# Side-chain recognition between a minibinder and an Hpt domain

The target was an Hpt domain-containing protein from Chloroflexota.

Target sequence: MTILDMNVFNNLKDSTGADFILELLSAFFEDAENQMEQMRTSMATQDVETFRRAAHSLKSNAATFGAMELSSLARELETMARNENLEAGNRLEDLKDAFEKVKIMLNELR

Starting minibinder: SFDPEAQGLDVAPEVEESMRATIEVAAKLGPAEKIRFARRQVRKLLRKLKRNGGEGLTFATIIRFFLYLLQ

The two are predicted to dock like this:
Amino acid sequence: MTILDMNVFNNLKDSTGADFILELLSAFFEDAENQMEQMRTSMATQDVETFRRAAHSLKSNAATFGAMELSSLARELETMARNENLEAGNRLEDLKDAFEKVKIMLNELR
Amino acid sequence: SFDPEAQGLDVAPEVEESMRATIEVAAKLGPAEKIRFARRQVRKLLRKLKRNGGEGLTFATIIRFFLYLLQ
């Protein structure tokens, strides 16, 4: 599984501008943290729709930046939530680990 | 034409209508003005995204919209 697809990221950077991509990355990191926190709290309260919506957002946002591992894990969680299943096991921990890995890689490109 | 639903992007109808109108404004701008205008619009949408927690608007939709403004 690719942690960061450099073709996707570089195409976005080239299209948006090398200076503007820094603003987009800052916003992405903040949004991703908020979405993962919403998944954690909604799982605890069994709020299936909030969990699904957060997973969907993270999946789409991660894919836009080329964060394919993170996107794939978020897609699995979105699919489970669509089936009203929030028994995530270690998946939220795996999701956070994938985010931290891609964040390190993206920060090295700043 | 800008059609986020055909591209599998989630967006509230009100936001989509505003985006279409904004694309028409951008189409009348010169290249440098278009870029500055587009970045300003994206910053506004990013603040909206942060405030609403992603309801009716996603980061992916904002980025696709931005690329459309620059055409």

All structures and changes in binding described here came from computation, and none was measured.

## Helix 3 and the N-terminal loop

The first variant, p.Phe66Ser in binder helix 3, was predicted to diminish binding, leaving the starting design as the running best. The phenyl ring had rested against target Thr16 and Phe20, whereas serine only grazed Thr16. A small polar side chain probably left this largely nonpolar patch uncovered.

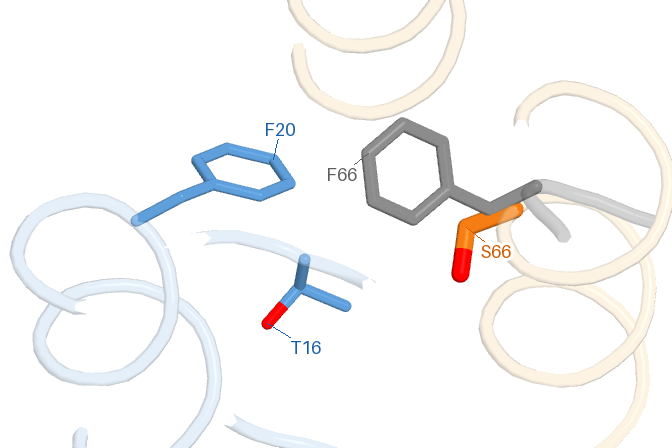
The p.Phe66Ser substitution beside target Thr16 and Phe20, with the old side chain in gray, the new one in orange and target residues in blue. Dashes in these pictures mark polar contacts in a single prediction; some don't hold up in repeat predictions, and the text doesn't count them.

In the binder's N-terminal loop, p.Asp10Glu was predicted to boost binding greatly and was carried forward. Aspartate had made no lasting contact. Glutamate formed a salt bridge with target Arg52 and met target His56 through both packing and a backbone hydrogen bond, while binder Thr58 gained contact with target Ser57. One extra methylene apparently brought the carboxylate within reach of its partner, outweighing any repulsion from nearby target Glu78.

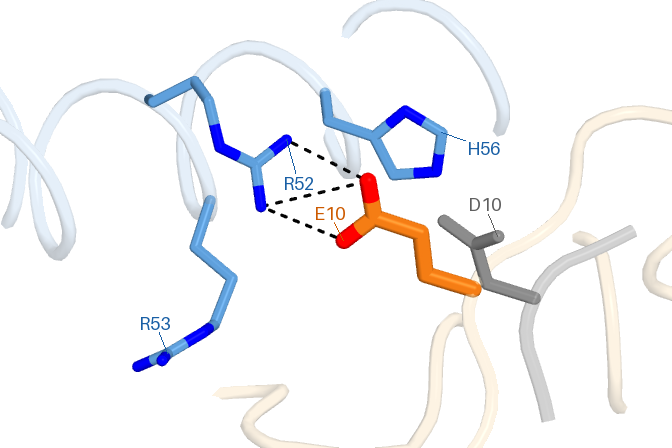
The p.Asp10Glu substitution with target Arg52, Arg53 and His56.

## The charged face of helix 2

A large predicted loss of binding followed p.Lys50Tyr in helix 2. Tyrosine still lay against target Glu30 but could not reproduce the lysine's salt bridge. Binder Glu10 also lost its packing against target His56, and binder Gly53 its backbone hydrogen bond to target Gln38. Contact without charge pairing seemed a poor replacement here.

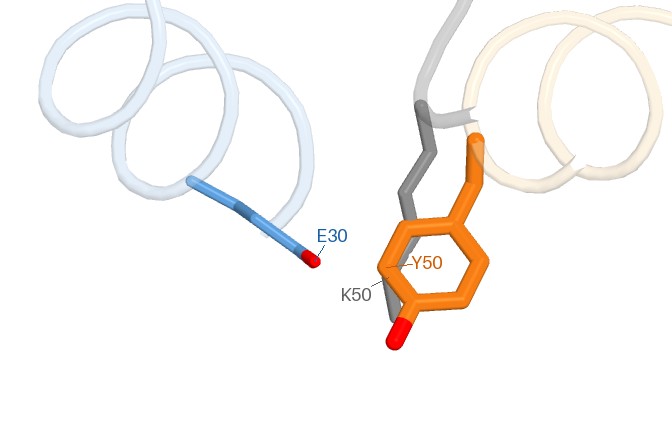
The p.Lys50Tyr substitution beside target Glu30.

On the same helix, p.Arg39Ala was predicted to diminish binding sharply. Arginine had engaged the target through a hydrogen bond to the Thr16 backbone, a salt bridge with Asp19 and contact with Phe20. Alanine kept only the last. The binder shifted, gaining some helix 3 contacts but breaking the salt bridge from its Glu10 to target Arg52, so the cost may have been spread across the interface.

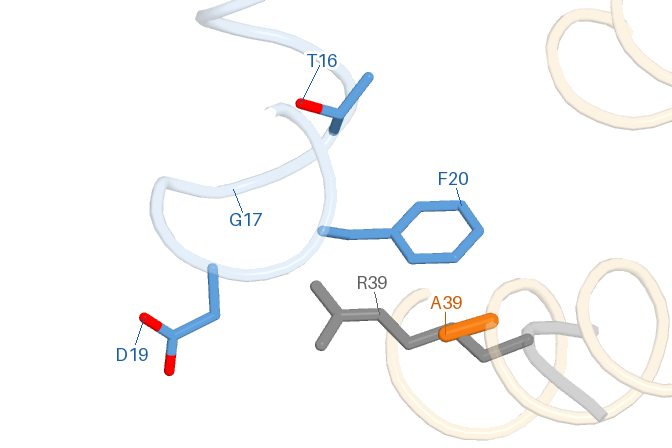
The p.Arg39Ala substitution with target Thr16, Gly17, Asp19 and Phe20.

One turn along, p.Arg43Leu diminished predicted binding. It exchanged a salt bridge with target Glu23 for nonpolar contact with target Phe20. Other binder residues already touched that ring, so one more hydrophobic neighbor probably offered less than the ion pair had.

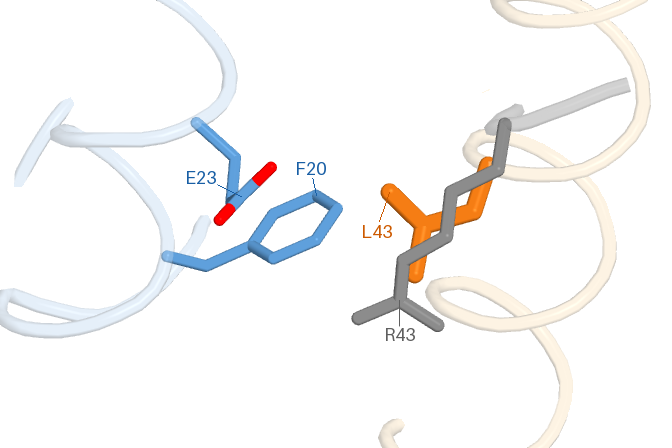
The p.Arg43Leu substitution with target Phe20 and Glu23.

## The N-terminal loop and binder position 39

The loop substitution p.Glu10Leu was predicted to diminish binding. Leucine leaned on target Arg53 and gave up the glutamate's interactions with target Arg52 and His56. Binder Lys50, Gly53 and Thr58 lost contacts too, and the new packing, including some from helix 3, apparently did not compensate.

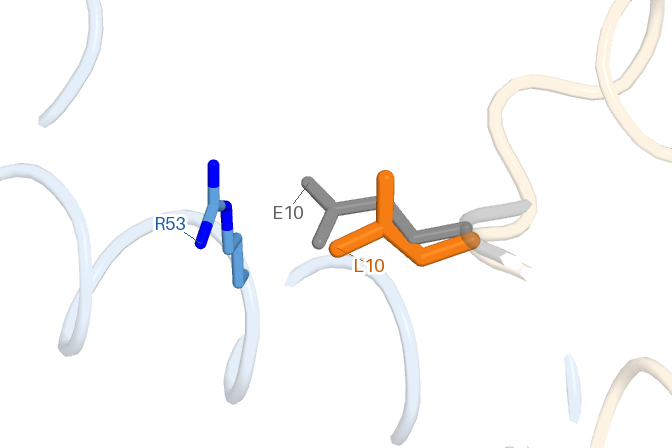
The p.Glu10Leu substitution near target Arg53, with the old binder superimposed on the new pose.

With p.Arg39Met, predicted binding fell steeply. Methionine, long and flexible like arginine, preserved contact with target Phe20 but made neither polar link to target Thr16 and Asp19. Binder Glu10 again parted from target Arg52. Length alone evidently could not stand in for arginine.

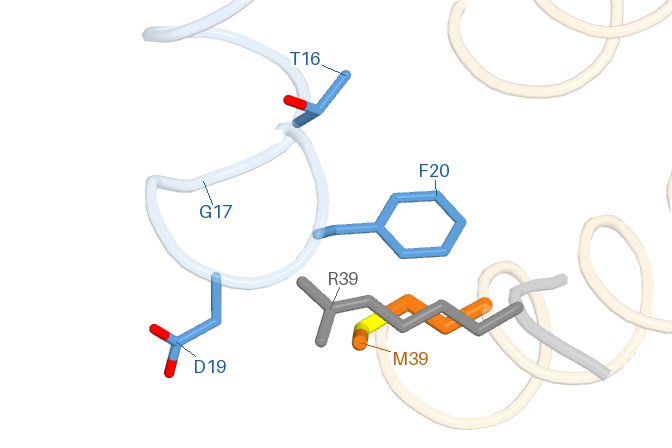
The p.Arg39Met substitution with target Thr16, Gly17, Asp19 and Phe20.

Back in the loop, p.Leu9Phe was predicted to diminish binding. Leucine had only brushed target His56 and Ser60, and phenylalanine found no stable partner. Neighboring binder Glu10 lost its salt bridge and its packing against target His56, suggesting that the bulkier ring disturbed the seating of the loop.

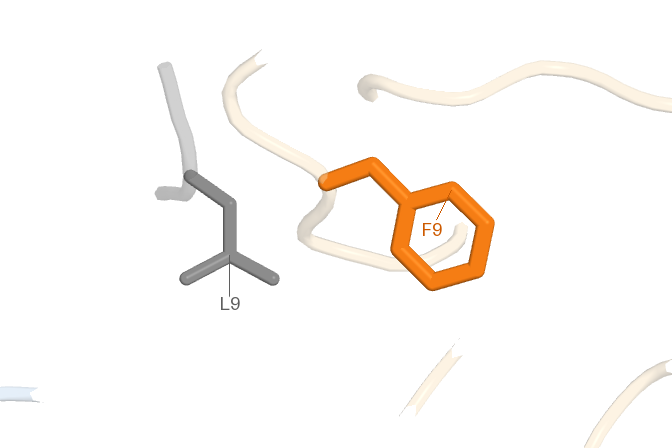
The p.Leu9Phe substitution, with the old binder superimposed on the new pose and no target residue near enough to show.

The variant p.Arg39His diminished predicted binding, though less severely than alanine or methionine at this position. Histidine retained the hydrogen bond to the target Thr16 backbone and the contact with target Phe20, but the salt bridge to target Asp19 disappeared, as did that of binder Glu10. The surviving hydrogen bond may have softened the loss.

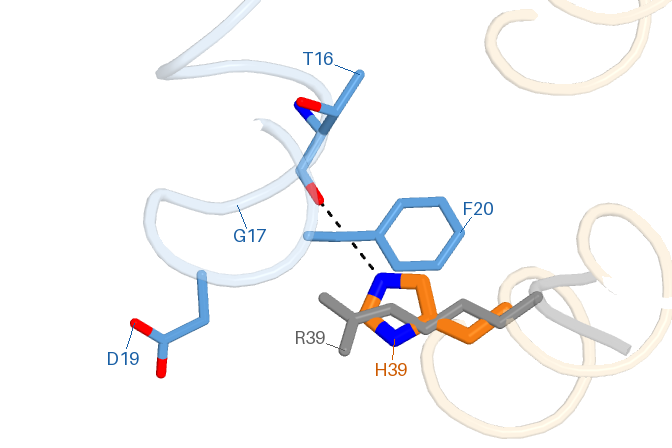
The p.Arg39His substitution with target Thr16, Gly17, Asp19 and Phe20.

Binding was also predicted to diminish with p.Gly8His in the loop. Glycine had made glancing contact with target His56, while histidine made nothing lasting, and binder Glu10 lost its salt bridge and packing. Glycine permits backbone conformations that other residues disfavor, and the loop may have relied on that freedom.

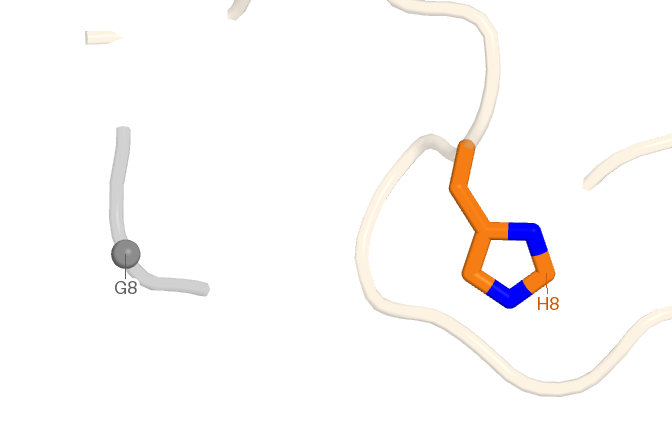
The p.Gly8His substitution, with the old binder superimposed on the new pose and no target residue in range.

## Helix 1 and binder position 10

In helix 1, p.Ser18Ala left predicted binding essentially unchanged and was not retained. Neither residue made steady contact with the target. Alanine generally favors helices, but any such benefit did not show in the outcome.

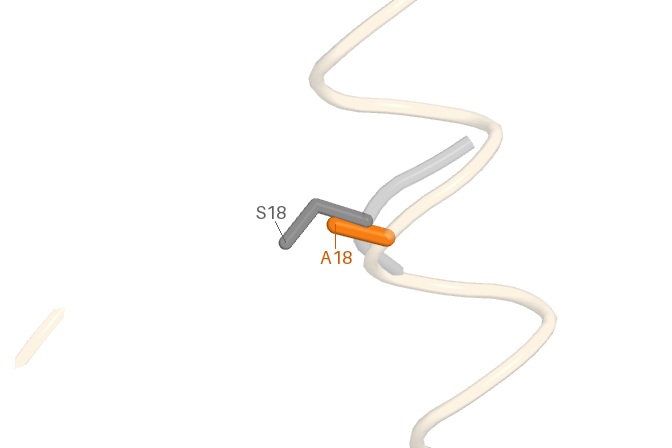
The p.Ser18Ala substitution, with no target residue near enough to show.

The loop variant p.Glu10Gln was predicted to diminish binding. Glutamine held neither target Arg52 nor His56. Binder Thr58 also left target Ser57, and binder Phe59 lost its backbone hydrogen bond to target Asn61. Because glutamine is nearly the same size as glutamate, the comparison suggested that charge mattered as well as reach in this version of the binder.

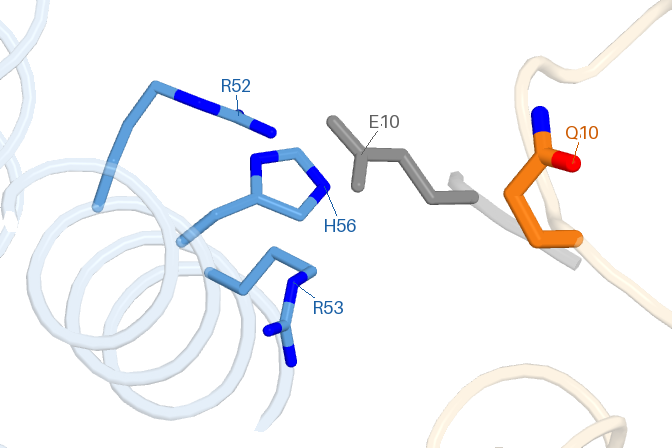
The p.Glu10Gln substitution with target Arg52, Arg53 and His56.

## Helix 3 and the loop before it

Predicted binding held about level with p.Ala60Ile in helix 3, which was not kept. Alanine had touched target Ser60 and made a backbone hydrogen bond to target Asn61, whereas isoleucine met target Thr64. Binder Phe66 and Leu67 gained contact with target Leu24 and Leu12, respectively, while binder Glu10 lost its salt bridge. The gains and losses may have cancelled.

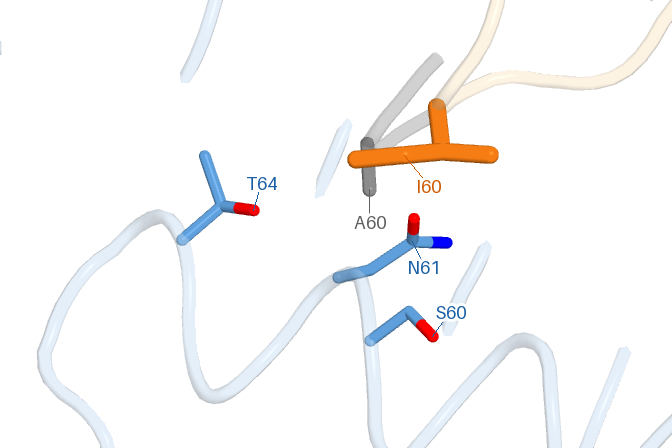
The p.Ala60Ile substitution with target Ser60, Asn61 and Thr64.

Further along helix 3, p.Phe66Tyr was predicted to boost binding and joined p.Asp10Glu in the running best. Tyrosine covered target Thr16 and Phe20 as phenylalanine had, preserving what serine had lost. Elsewhere, binder Gly53 gained a backbone hydrogen bond to target Arg53, and binder Arg39 lost its bond to the target Thr16 backbone. The new hydroxyl had no evident partner, so local contacts did not explain the gain.

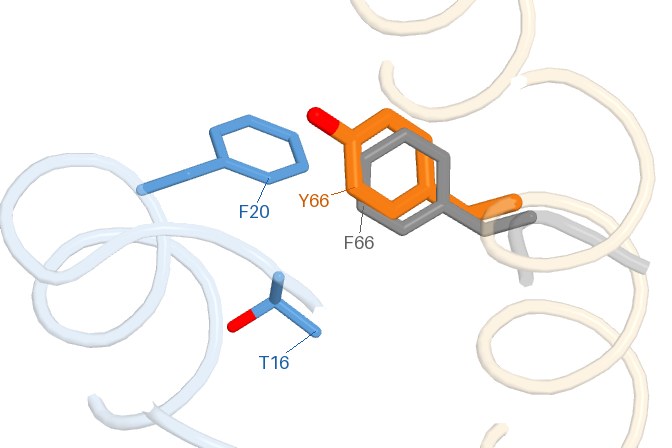
The p.Phe66Tyr substitution beside target Thr16 and Phe20.

Against this running best, p.Glu55Gly in the loop before helix 3 diminished predicted binding. Glutamate had only skimmed target Arg53, and glycine made no stable contact. Nearby binder Gly53 lost backbone hydrogen bonds to target Gln35 and Arg53, although binder Arg39 and Ile63 gained contacts. Added flexibility may have loosened the loop's hold.

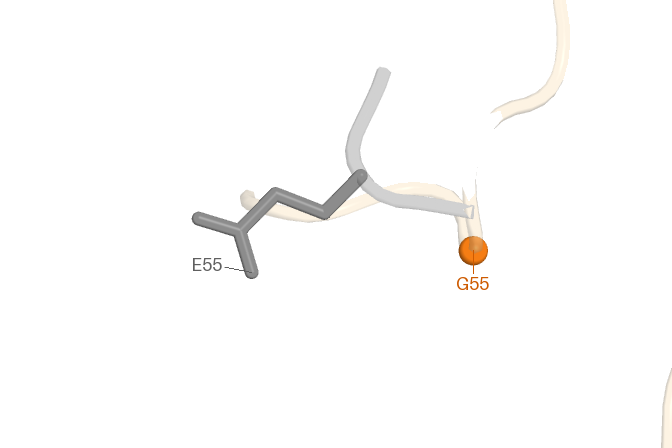
The p.Glu55Gly substitution, with the old binder superimposed on the new pose and no target residue in range.

## The salt bridges at binder positions 39 and 10

The charge reversal p.Arg39Glu made little difference to predicted binding and was not adopted. Glutamate kept contact with target Phe20 but lost the salt bridge to target Asp19, and binder Leu67 left target Ser15. In possible compensation, binder Glu10 added a salt bridge with target Arg82, and binder Ala60 settled against target Asn61. A positive charge was thus dispensable here, at least with binder Tyr66 present. The earlier replacements of Arg39 had all broken the Glu10 salt bridge, which may have accounted for part of their cost.

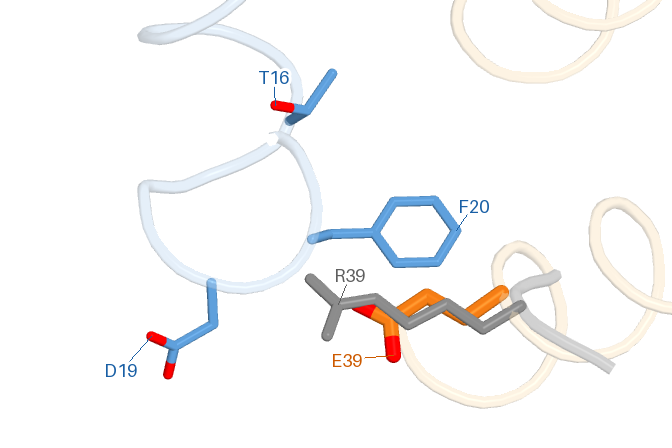
The p.Arg39Glu substitution with target Thr16, Asp19 and Phe20.

Repeated in the binder carrying Tyr66, p.Glu10Leu left predicted binding about the same, and glutamate stayed. Leucine again traded target Arg52 and His56 for Arg53. This time, however, the other contacts survived, binder Gly8 gained a backbone hydrogen bond to target His56, and binder Ala60 gained packing against target Asn61. The value of Glu10 appeared to depend on the rest of the interface.

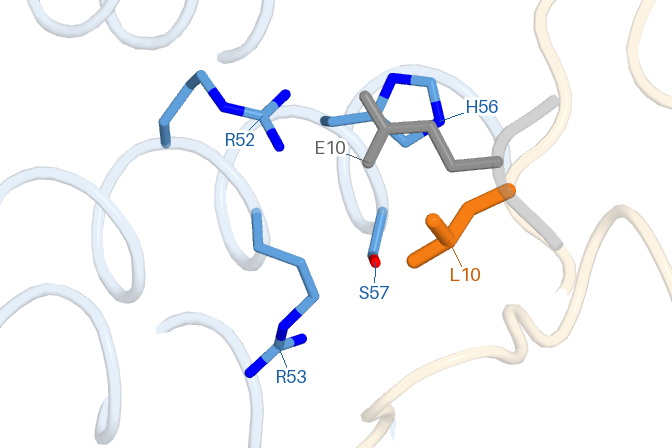
The p.Glu10Leu substitution with target Arg52, Arg53, His56 and Ser57.

## The nonpolar face of helix 3

The helix 3 substitution p.Phe59Leu was predicted to boost binding and entered the running best. Leucine kept contact with target Ala27, Phe28 and Phe65 and the backbone hydrogen bond to target Asn61, but gave up the ring's packing against target Leu24 and Asn61. Binder Ile63 now reached target Phe65. The smaller side chain plausibly let the helix fit this hydrophobic surface more comfortably.

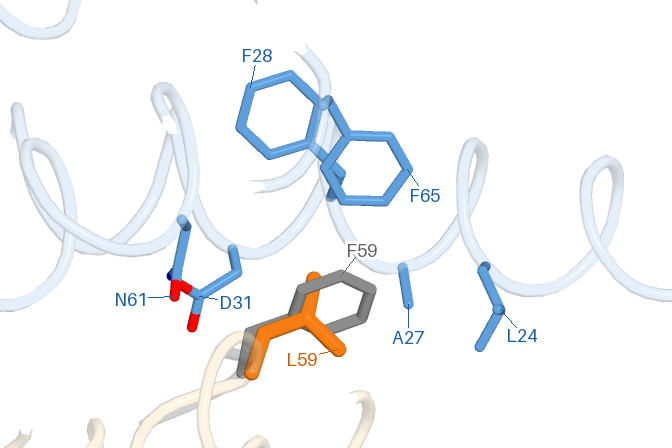
The p.Phe59Leu substitution among target Leu24, Ala27, Phe28, Asp31, Asn61 and Phe65.

Near the end of the helix, p.Leu67Asn had no appreciable effect on predicted binding and was not carried forward. Leucine had rested against target Ser15, and asparagine formed a hydrogen bond to the same residue. Since polar groups give up bonds to water when they pair, the exchange may have been roughly even.

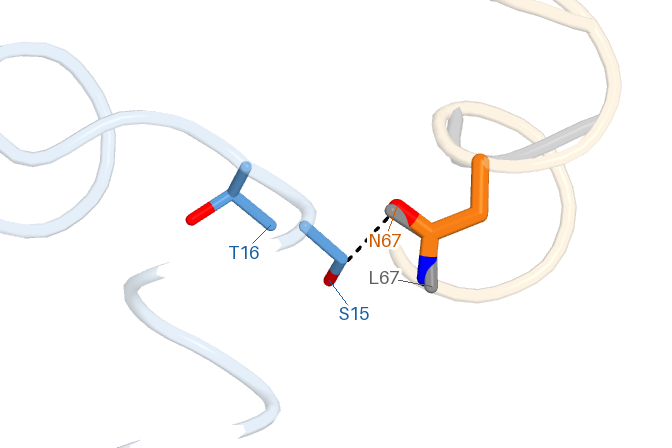
The p.Leu67Asn substitution beside target Ser15 and Thr16.

## The whole interface

The best design overall combined p.Asp10Glu, p.Phe59Leu and p.Phe66Tyr, and was predicted to bind far better than the starting minibinder, with a confidently modelled interface.

Final sequence: SFDPEAQGLEVAPEVEESMRATIEVAAKLGPAEKIRFARRQVRKLLRKLKRNGGEGLTLATIIRFYLYLLQ

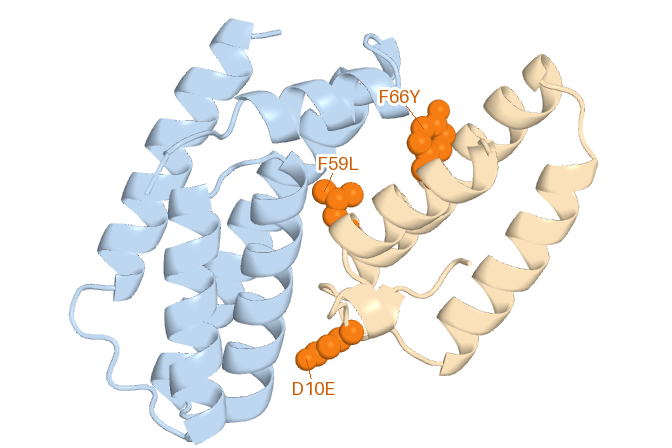
The final complex, with the target in pale blue, the binder in pale orange and side chains that differ from the start as orange spheres.

The predictions favored a nonpolar center on binder helix 3. Leucine was preferred to phenylalanine at position 59, facing target Ala27, Phe28 and Phe65, with binder Ile63 alongside. Position 66 did best with an aromatic ring, especially tyrosine, over target Thr16 and Phe20. On binder helix 2, Val42 and Leu46 extended this surface, although they, like Ile63, were never varied.

Around that center, the predictions favored complementary charges: binder Glu10 for target Arg52, binder Arg43 for target Glu23 and binder Lys50 for target Glu30. Arginine was the safest choice at binder position 39, beside target Asp19 and Phe20. With binder Tyr66 present, however, glutamate at 39 and leucine at 10 were each tolerated. Binder positions 18, 60 and 67 also accepted the substitutions tried.

The binder changes to avoid, by these predictions, were serine at 66, the shorter aspartate at 10, and the uncharged replacements tried at 39, 43 and 50. Glutamine at 10 was also disfavored. Binder Gly8, Leu9 and Glu55 were best left alone: they scarcely met the target themselves, but replacing them cost their loop neighbors salt bridges or hydrogen bonds.